Reading the swaps in an antibody against a UPF0231 protein

The starting design is an antibody Fv set against a UPF0231 family protein from Parashewanella.

Target: MDFEFRHSTFDDSIHAFFSMEHHALGRWFTEELSQQPDTISKIELVIEELQSGKRHEWKLIGRTLSLELHRDQALIVDNSLGIDCEEDLQEDMNLYDSELTATCGLEDFEQALMSFKSFVKN

Starting design: VH: QVQLQQSDAELVKPGASVKISCKASGYDFTKYAQHWAKQKPEQGLEWIGYIFLRLGLTKYNEKFKGKATLTADKSSSTAYMQLNSLTSEDSAVYFCKRGRTTHWGQGTTLTVSS VL: DIQMTQSPASLSVSVGETVTITCRASENIFDNVAWYQQKQGKSPQLLVYAANKLADGVPSRFSGSGSGTQYSLKINSLQSEDFGSYYCQHGVFFELTFGGGTRLEIK

The predicted pose of the binder on its target:
């Protein structure tokens, strides 16, 4: 899983760029975590609890994208996913594509989170 | 046209098991989560869980772990819910639904009676 | 987990009255709320999604509102076909949580 963090030249906001199949992770870092960076320490604690078996899952509901963590993986889901009364306009669209969902291993997610933490401190 | 057709009503004795089916048509079965809900007479709806073949996920409301088992058959586009060790508390209408909002099956009435 | 507290549990009203049903979420759910109507012996039917968007074919006398943790369904000028049960629902991550329901009966 390839990723990079940058500051915008226009407003100094943080943008995350992930490989194509992980685009929703980039959206989550850019739109959700960068707006509430204090959340990083809570997520770090949750990851430790998942790895030790003290916790089996954890969820963070965001404004646009939500995160779910398990021992084995992280899942990002756009909050619009599964609202199927609008699907007539989306009949041929893959509602679960890389723009609306992403999964990765929990350790890969932890690596991205730690990299982001270092990026925002510097 | 999206349709969810559930299996017929069941009358069973305490201690038995039952398997309720939900056959989907009119869409790609693997691209949506298949949810199940329970409704006892004159009571509210309880979410049981979902199965989502595209992401390989099956999730349960903690209350229903050990009671319900969710499976699916991709080739027949059919979701299944098995309920074990039945008691009178399991007497309810059970719904399947596609996704979060709109497409519900017609319901399957389960009666557990001695 | 997110809890949805729906009130009132029941309401006895006359045709032509205005009704408001409320749901409170245990945390901010960012408008991820749907409202359903259920007639006895039938499946629930979607009225409102995304807190305030009216589903296709639903009469304009129904409306949803709210934000954060507080959400409401309003029925203006109640009709005889509007009696039945109403449920709020929260869902993200393919997880669904229902409110306890509101039974709307003829006075």
């Amino acid at each position: 899983m390839d990723f990079e963090f940058r500051h915008s030249t226009f407003d100094d906001s943080i943008h995350a760029f992930f490989s194509m199949e992980h685009h929703a992770l980039g959206r989550w870092f850019t739109e959700e975590l960068s707006q509430q960076p204090d959340t990083i320490s809570k997520i770090e604690l949750v990851i430790e609890e998942l790895q030790s078996g003290k916790r089996h899952e954890w969820k963070l509901i965001g404004r646009t994208l939500s995160l779910e963590l398990h021992r084995d993986q992280a899942l990002i889901v756009d909050n619009s996913l599964g609202i199927d009364c609008e699907e007539d306009l989306q009949e041929d669209m893959n509602l679960y594509d890389s723009e609306l969902t992403a999964t990765c291993g929990l350790e890969d997610f932890e690596q991205a989170l730690m990299s982001f933490k270092s990026f925002v401190k510097n | 046209q999206v349709q969810l057709q559930q299996s017929d009503a069941e009358l069973v004795k305490p201690g038995a098991s039952v398997k309720i089916s939900c056959k989907a048509s009119g869409y790609d079965f693997t691209k949506y989560a298949q949810h199940w809900a329970k409704q006892k007479p004159e009571q509210g709806l309880e979410w049981i869980g979902y199965i989502f073949l595209r992401l390989g996920l099956t999730k349960y409301n903690e209350k229903f772990k050990g009671k319900a088992t969710l499976t699916a058959d991709k080739s027949s586009s059919t979701a299944y819910m098995q309920l074990n060790s039945l008691t009178s508390e399991d007497s309810a209408v059970y719904f399947c639904k596609r996704g979060r909002t709109t497409h519900w099956g017609q319901g399957t009435t389960l009666t557990v009676s001695s | 987990d997110i809890q949805m507290t729906q009130s009132p549990a029941s309401l006895s009203v006359s045709v032509g009255e205005t009704v408001t049903i409320t749901c409170r979420a245990s945390e901010n759910i960012f408008d991820n709320v749907a409202w359903y109507q259920q007639k006895q012996g039938k499946s629930p039917q979607l009225l409102v999604y995304a807190a305030n968007k009216l589903a296709d074919g639903v009469p304009s006398r129904f409306s949803g509102s709210g934000s954060g943790t507080q959400y409401s369904l309003k029925i203006n000028s109640l009709q005889s076909e509007d009696f039945g049960s109403y449920y709020c629902q929260h869902g993200v991550f393919f997880e669904l949580t229902f409110g306890g329901g509101t039974r709307l009966e003829i006075k």

Structures and binding changes alike come from a prediction model, and none is measured. H: and L: mark the heavy and light chains, each numbered sequentially; unprefixed residues belong to the target.

The light chain's CDR1 and CDR3 cover the target's strands and adjoining loop around I61, while heavy CDR3 runs along N79 to E87. Each step alters the parent, the best design so far.

Step 1. What happens with H:T102K/L:F30I, in heavy CDR3 and light CDR1?

Prediction: The pair is computed to be unfavorable. Lysine still touches D84 but loses threonine's hydrogen bonds to it. Isoleucine keeps phenylalanine's contacts with G62 and R63 but misses I61. Either loss could be responsible.

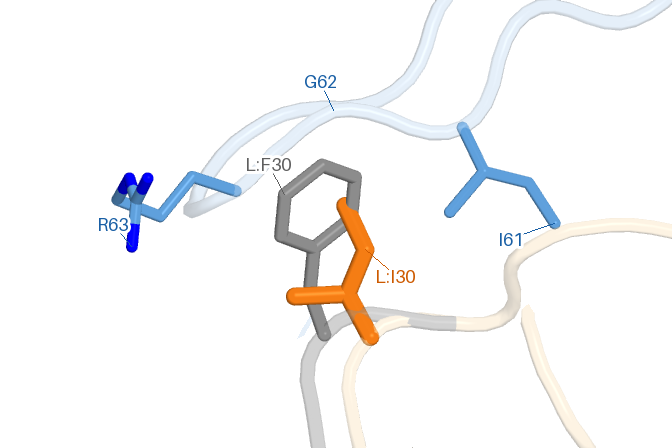
L:F30I beside I61, G62 and R63, with the old side chain gray, the new one orange and target residues blue. The close-ups each come from a single predicted structure, whose polar contacts are dashed; only those that persist from model to model count as bonds in the text.

Step 2. How does H:F52N fare in heavy CDR2?

Prediction: It is predicted to be tolerated. Neither ring nor amide makes lasting contact with the target, and the parent stays.

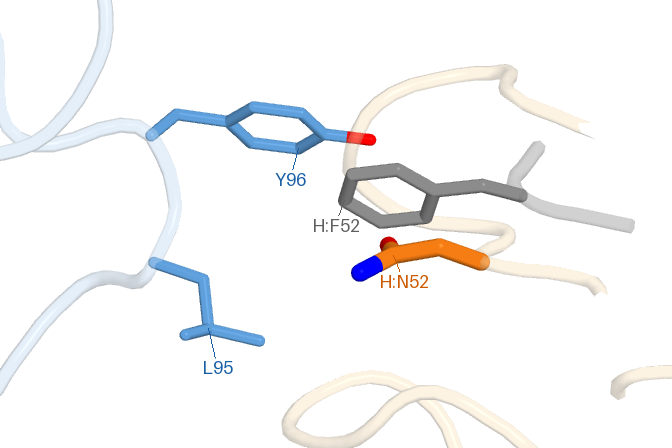
H:F52N near L95 and Y96.

Step 3. What about L:F30T on its own?

Prediction: This swap is predicted to be severely damaging. The model no longer places the binder reliably, so there are no new contacts to read. A small polar side chain presumably cannot replace the ring covering I61, G62 and R63.

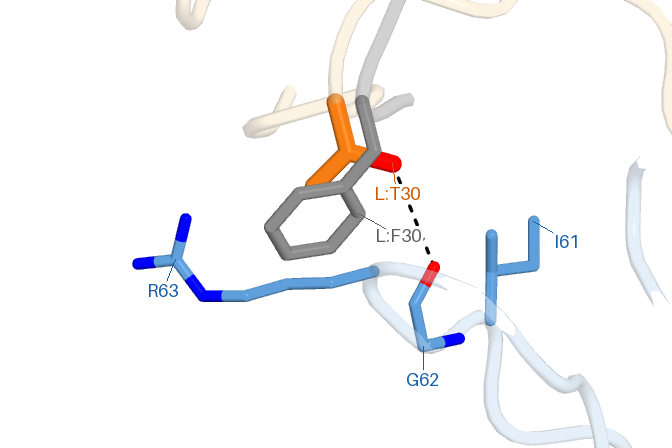
L:F30T with I61, G62 and R63.

Step 4. What follows from H:T101Y/L:F93Y, a tyrosine in each CDR3?

Prediction: The combination is predicted to be harmful. H:Y101 exchanges a hydrogen bond to D84 for contact with C85. L:Y93 keeps V77 and reaches L81 but leaves K59, S66, L67 and E68, perhaps because its hydroxyl fits poorly there.

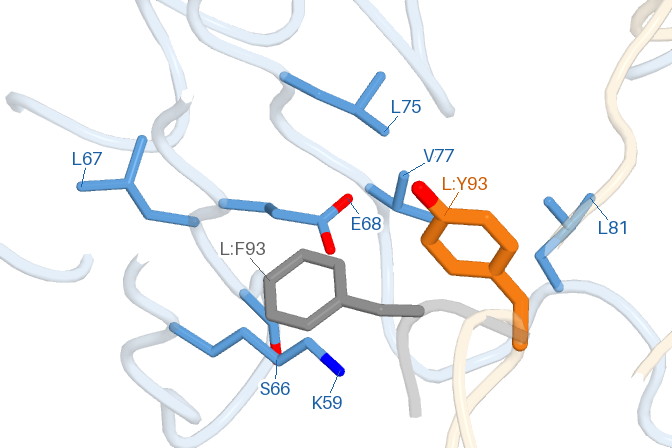
L:F93Y among K59, S66, L67, E68, V77 and L81.

Step 5. How does heavy CDR3 respond to H:R98A/H:T101S?

Prediction: The pair is predicted to be advantageous and becomes the parent. The pose shifts. Arginine's salt bridges to D84 and E87 disappear, while serine hydrogen-bonds to D84 through its backbone and meets L89. H:V2, H:Y27 and H:Y32 also gather around L89, suggesting that smaller side chains make room for hydrophobic contact worth more than the bridges.

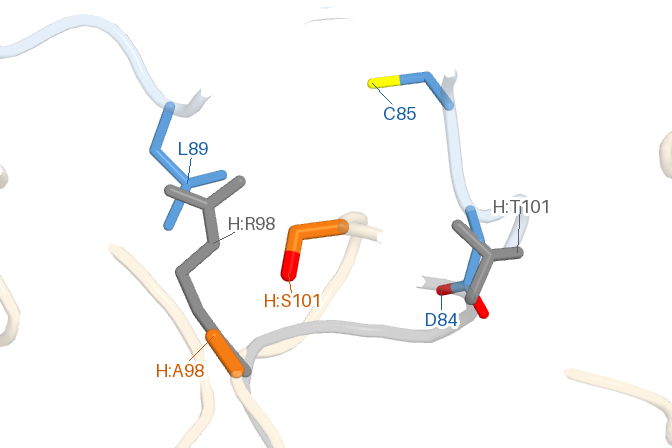
H:R98A/H:T101S near D84, C85 and L89, with the old binder laid onto the new pose.

Step 6. What comes of H:Y32P/H:R54M, in heavy CDR1 and CDR2?

Prediction: Together they are predicted to be harmless, and the parent stays. Tyrosine lay against L89, L95 and Y96, whereas proline only grazes L89; neither residue at H:54 holds a contact. The contacts do not explain why this costs so little.

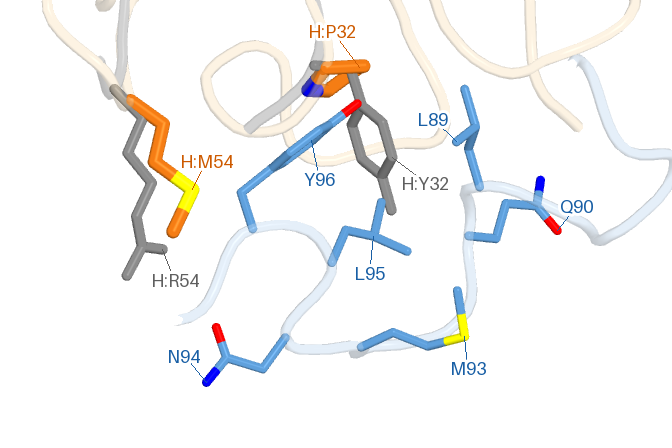
H:Y32P/H:R54M near L89, L95 and Y96.

Step 7. And H:L57I/L:F93Y, in heavy CDR2 and light CDR3?

Prediction: These swaps are computed to be unfavorable. Isoleucine retains L75, and tyrosine keeps the ring's neighbors while adding a hydrogen bond to I61's backbone. Elsewhere, the H:S101 bond to D84 and the L:E27 contact with I61 vanish. L:F93Y has now featured in two setbacks, though never alone.

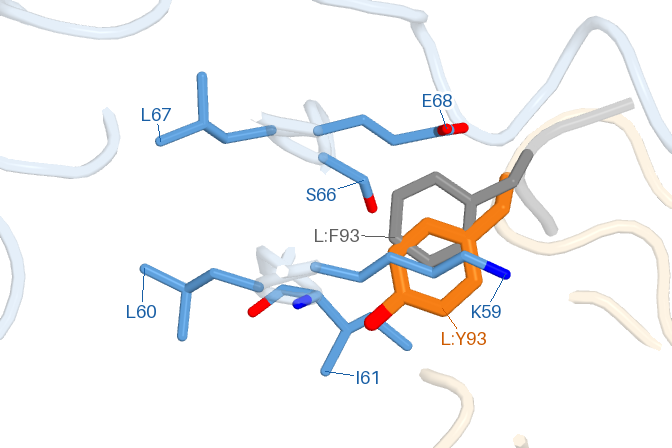
L:F93Y beside K59, L60, I61, S66 and E68.

Step 8. What does L:N32Y/L:Y49R do, in light CDR1 and the framework?

Prediction: It is predicted to be helpful, and both swaps carry forward. Where asparagine only brushed N79 and I83, tyrosine rests against them and S80. Arginine preserves the I83 contact at L:49 and adds a salt bridge to E86. Fuller packing and complementary charge may both contribute.

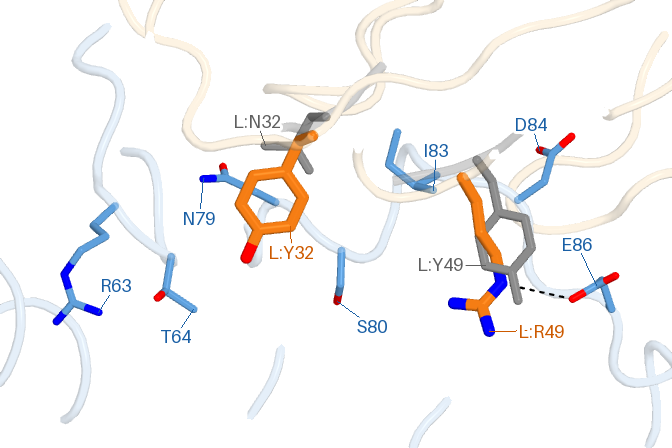
L:N32Y/L:Y49R with N79, S80, I83 and E86.

Step 9. Does H:K31A/H:L55Y, in heavy CDR1 and CDR2, change matters?

Prediction: The pair is computed to be neutral and is not kept. A glancing touch on Y96 from H:31 becomes one on M93, and tyrosine meets T101 more fully than leucine did. Both positions seem peripheral.

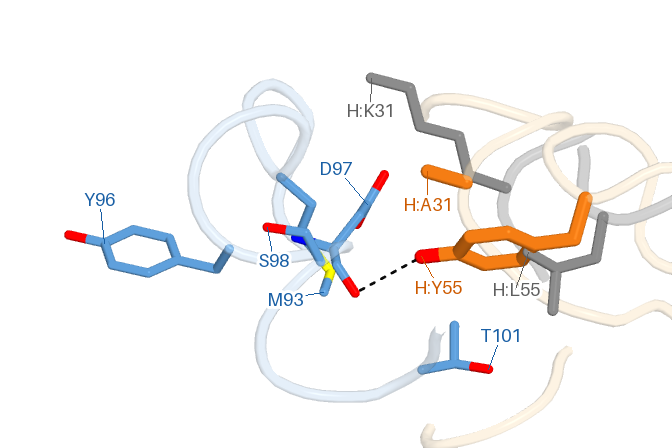
H:K31A/H:L55Y near M93, Y96 and T101.

Step 10. What if H:G99I adds a side chain to heavy CDR3?

Prediction: The addition is predicted to be tolerated, leaving the parent in place. Glycine skimmed L89, while isoleucine lies against L81 and G82. Extra contact need not improve predicted binding.

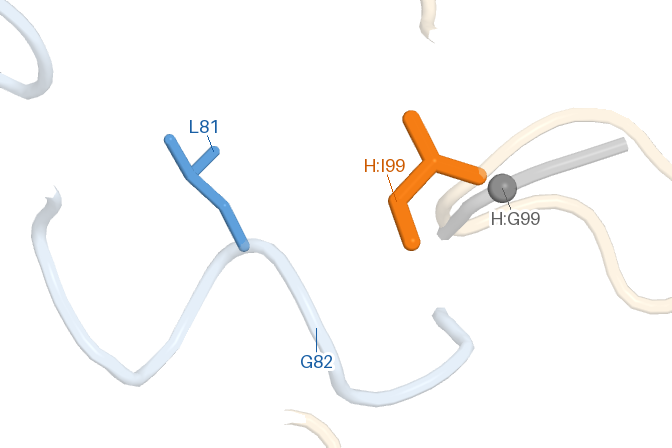
H:G99I beside L81 and G82.

Step 11. Where does H:R54K, in heavy CDR2, lead?

Prediction: It is predicted to be harmless, without displacing the parent. Here arginine touches Y96 and hydrogen-bonds to its backbone, while lysine finds no regular partner. That bond appears dispensable.

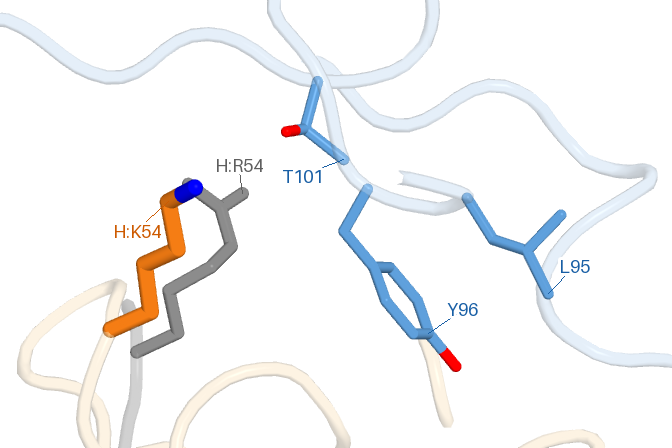
H:R54K near L95, Y96 and T101.

Step 12. What of H:A33V in heavy CDR1?

Prediction: Valine is computed to be favorable and joins the parent. Neither residue consistently touches the target at this stage, so contacts offer no explanation. The branched side chain might steady the neighboring loops.

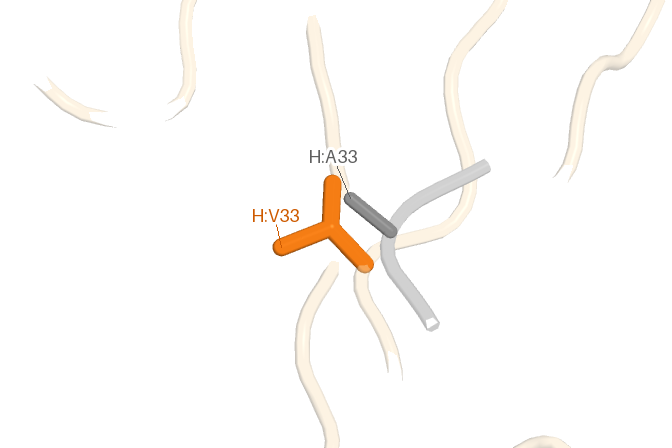
H:A33V, with no target residue close enough to draw.

Step 13. How does heavy CDR3 take H:R100H/H:S101A?

Prediction: The pair is predicted to be tolerated, and the parent stands. Histidine keeps arginine's L81 contact and backbone bond to C85, adding hydrogen bonds to the backbone of S80 and I83. Alanine meets L89 as serine did. Preserving these shared contacts may be what counts.

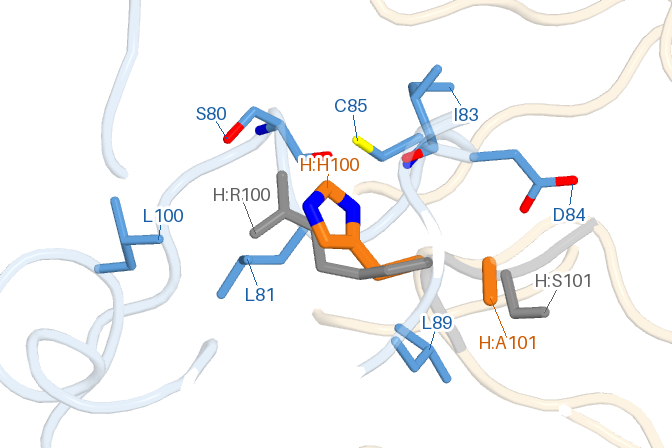
H:R100H/H:S101A among S80, L81, I83, C85 and L89.

Step 14. What results from H:K31Y in heavy CDR1?

Prediction: The swap is computed to be neutral and is left behind. Lysine grazed E91 and M93, whereas tyrosine leans on M93 and D97. Again this position seems undemanding.

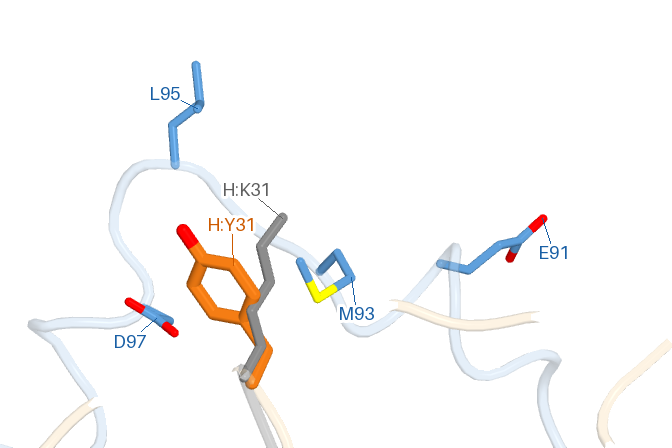
H:K31Y near E91, M93 and D97.

Step 15. How does L:V92L play out in light CDR3?

Prediction: Leucine is predicted to be advantageous and is kept. It retains valine's I61 contact and also reaches N79, so its extra length plausibly fills the space between them. Next door but one, L:F94 gains L75.

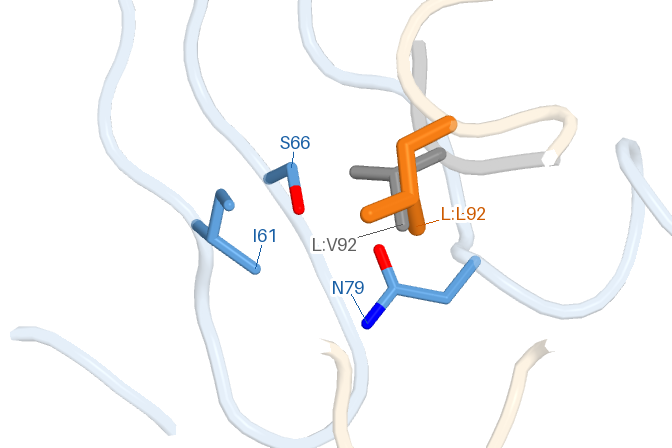
L:V92L with I61, S66 and N79.

The best design carries H:A33V/H:R98A/H:T101S/L:N32Y/L:Y49R/L:V92L. Its modelled interface is confident and far more favorable than the start's.

Final design: VH: QVQLQQSDAELVKPGASVKISCKASGYDFTKYVQHWAKQKPEQGLEWIGYIFLRLGLTKYNEKFKGKATLTADKSSSTAYMQLNSLTSEDSAVYFCKAGRSTHWGQGTTLTVSS VL: DIQMTQSPASLSVSVGETVTITCRASENIFDYVAWYQQKQGKSPQLLVRAANKLADGVPSRFSGSGSGTQYSLKINSLQSEDFGSYYCQHGLFFELTFGGGTRLEIK

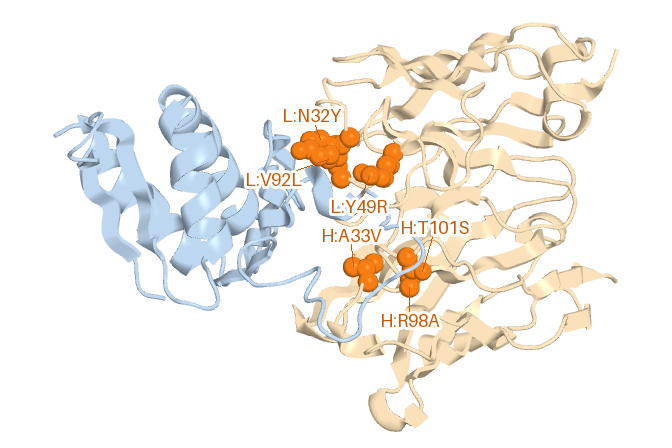
The final complex, with the target pale blue, the binder pale orange and changed side chains as orange spheres.

What, then, does this target want? The predictions favor hydrophobic cover around I61: phenylalanine at L:30, leucine at L:92 and probably phenylalanine at L:93, with L:F94 spanning L75, V77 and L81. Along N79 to E86 they favor L:Y32 together with L:R49, an aromatic face and a positive charge, while H:100 bonds to the target's backbone. Near L89 they favor small residues at H:98 and H:101, tested as a pair. Valine is preferred to alanine at H:33, and touches Y96 in the final model.

The clearest thing to avoid is a small polar residue at L:30. Tyrosine at L:93 or H:101, lysine at H:102 and isoleucine at L:30 or H:57 are suspect, though each was tried only in combination. The swaps at H:31, H:52, H:54, H:55 and H:99 offer no predicted gain.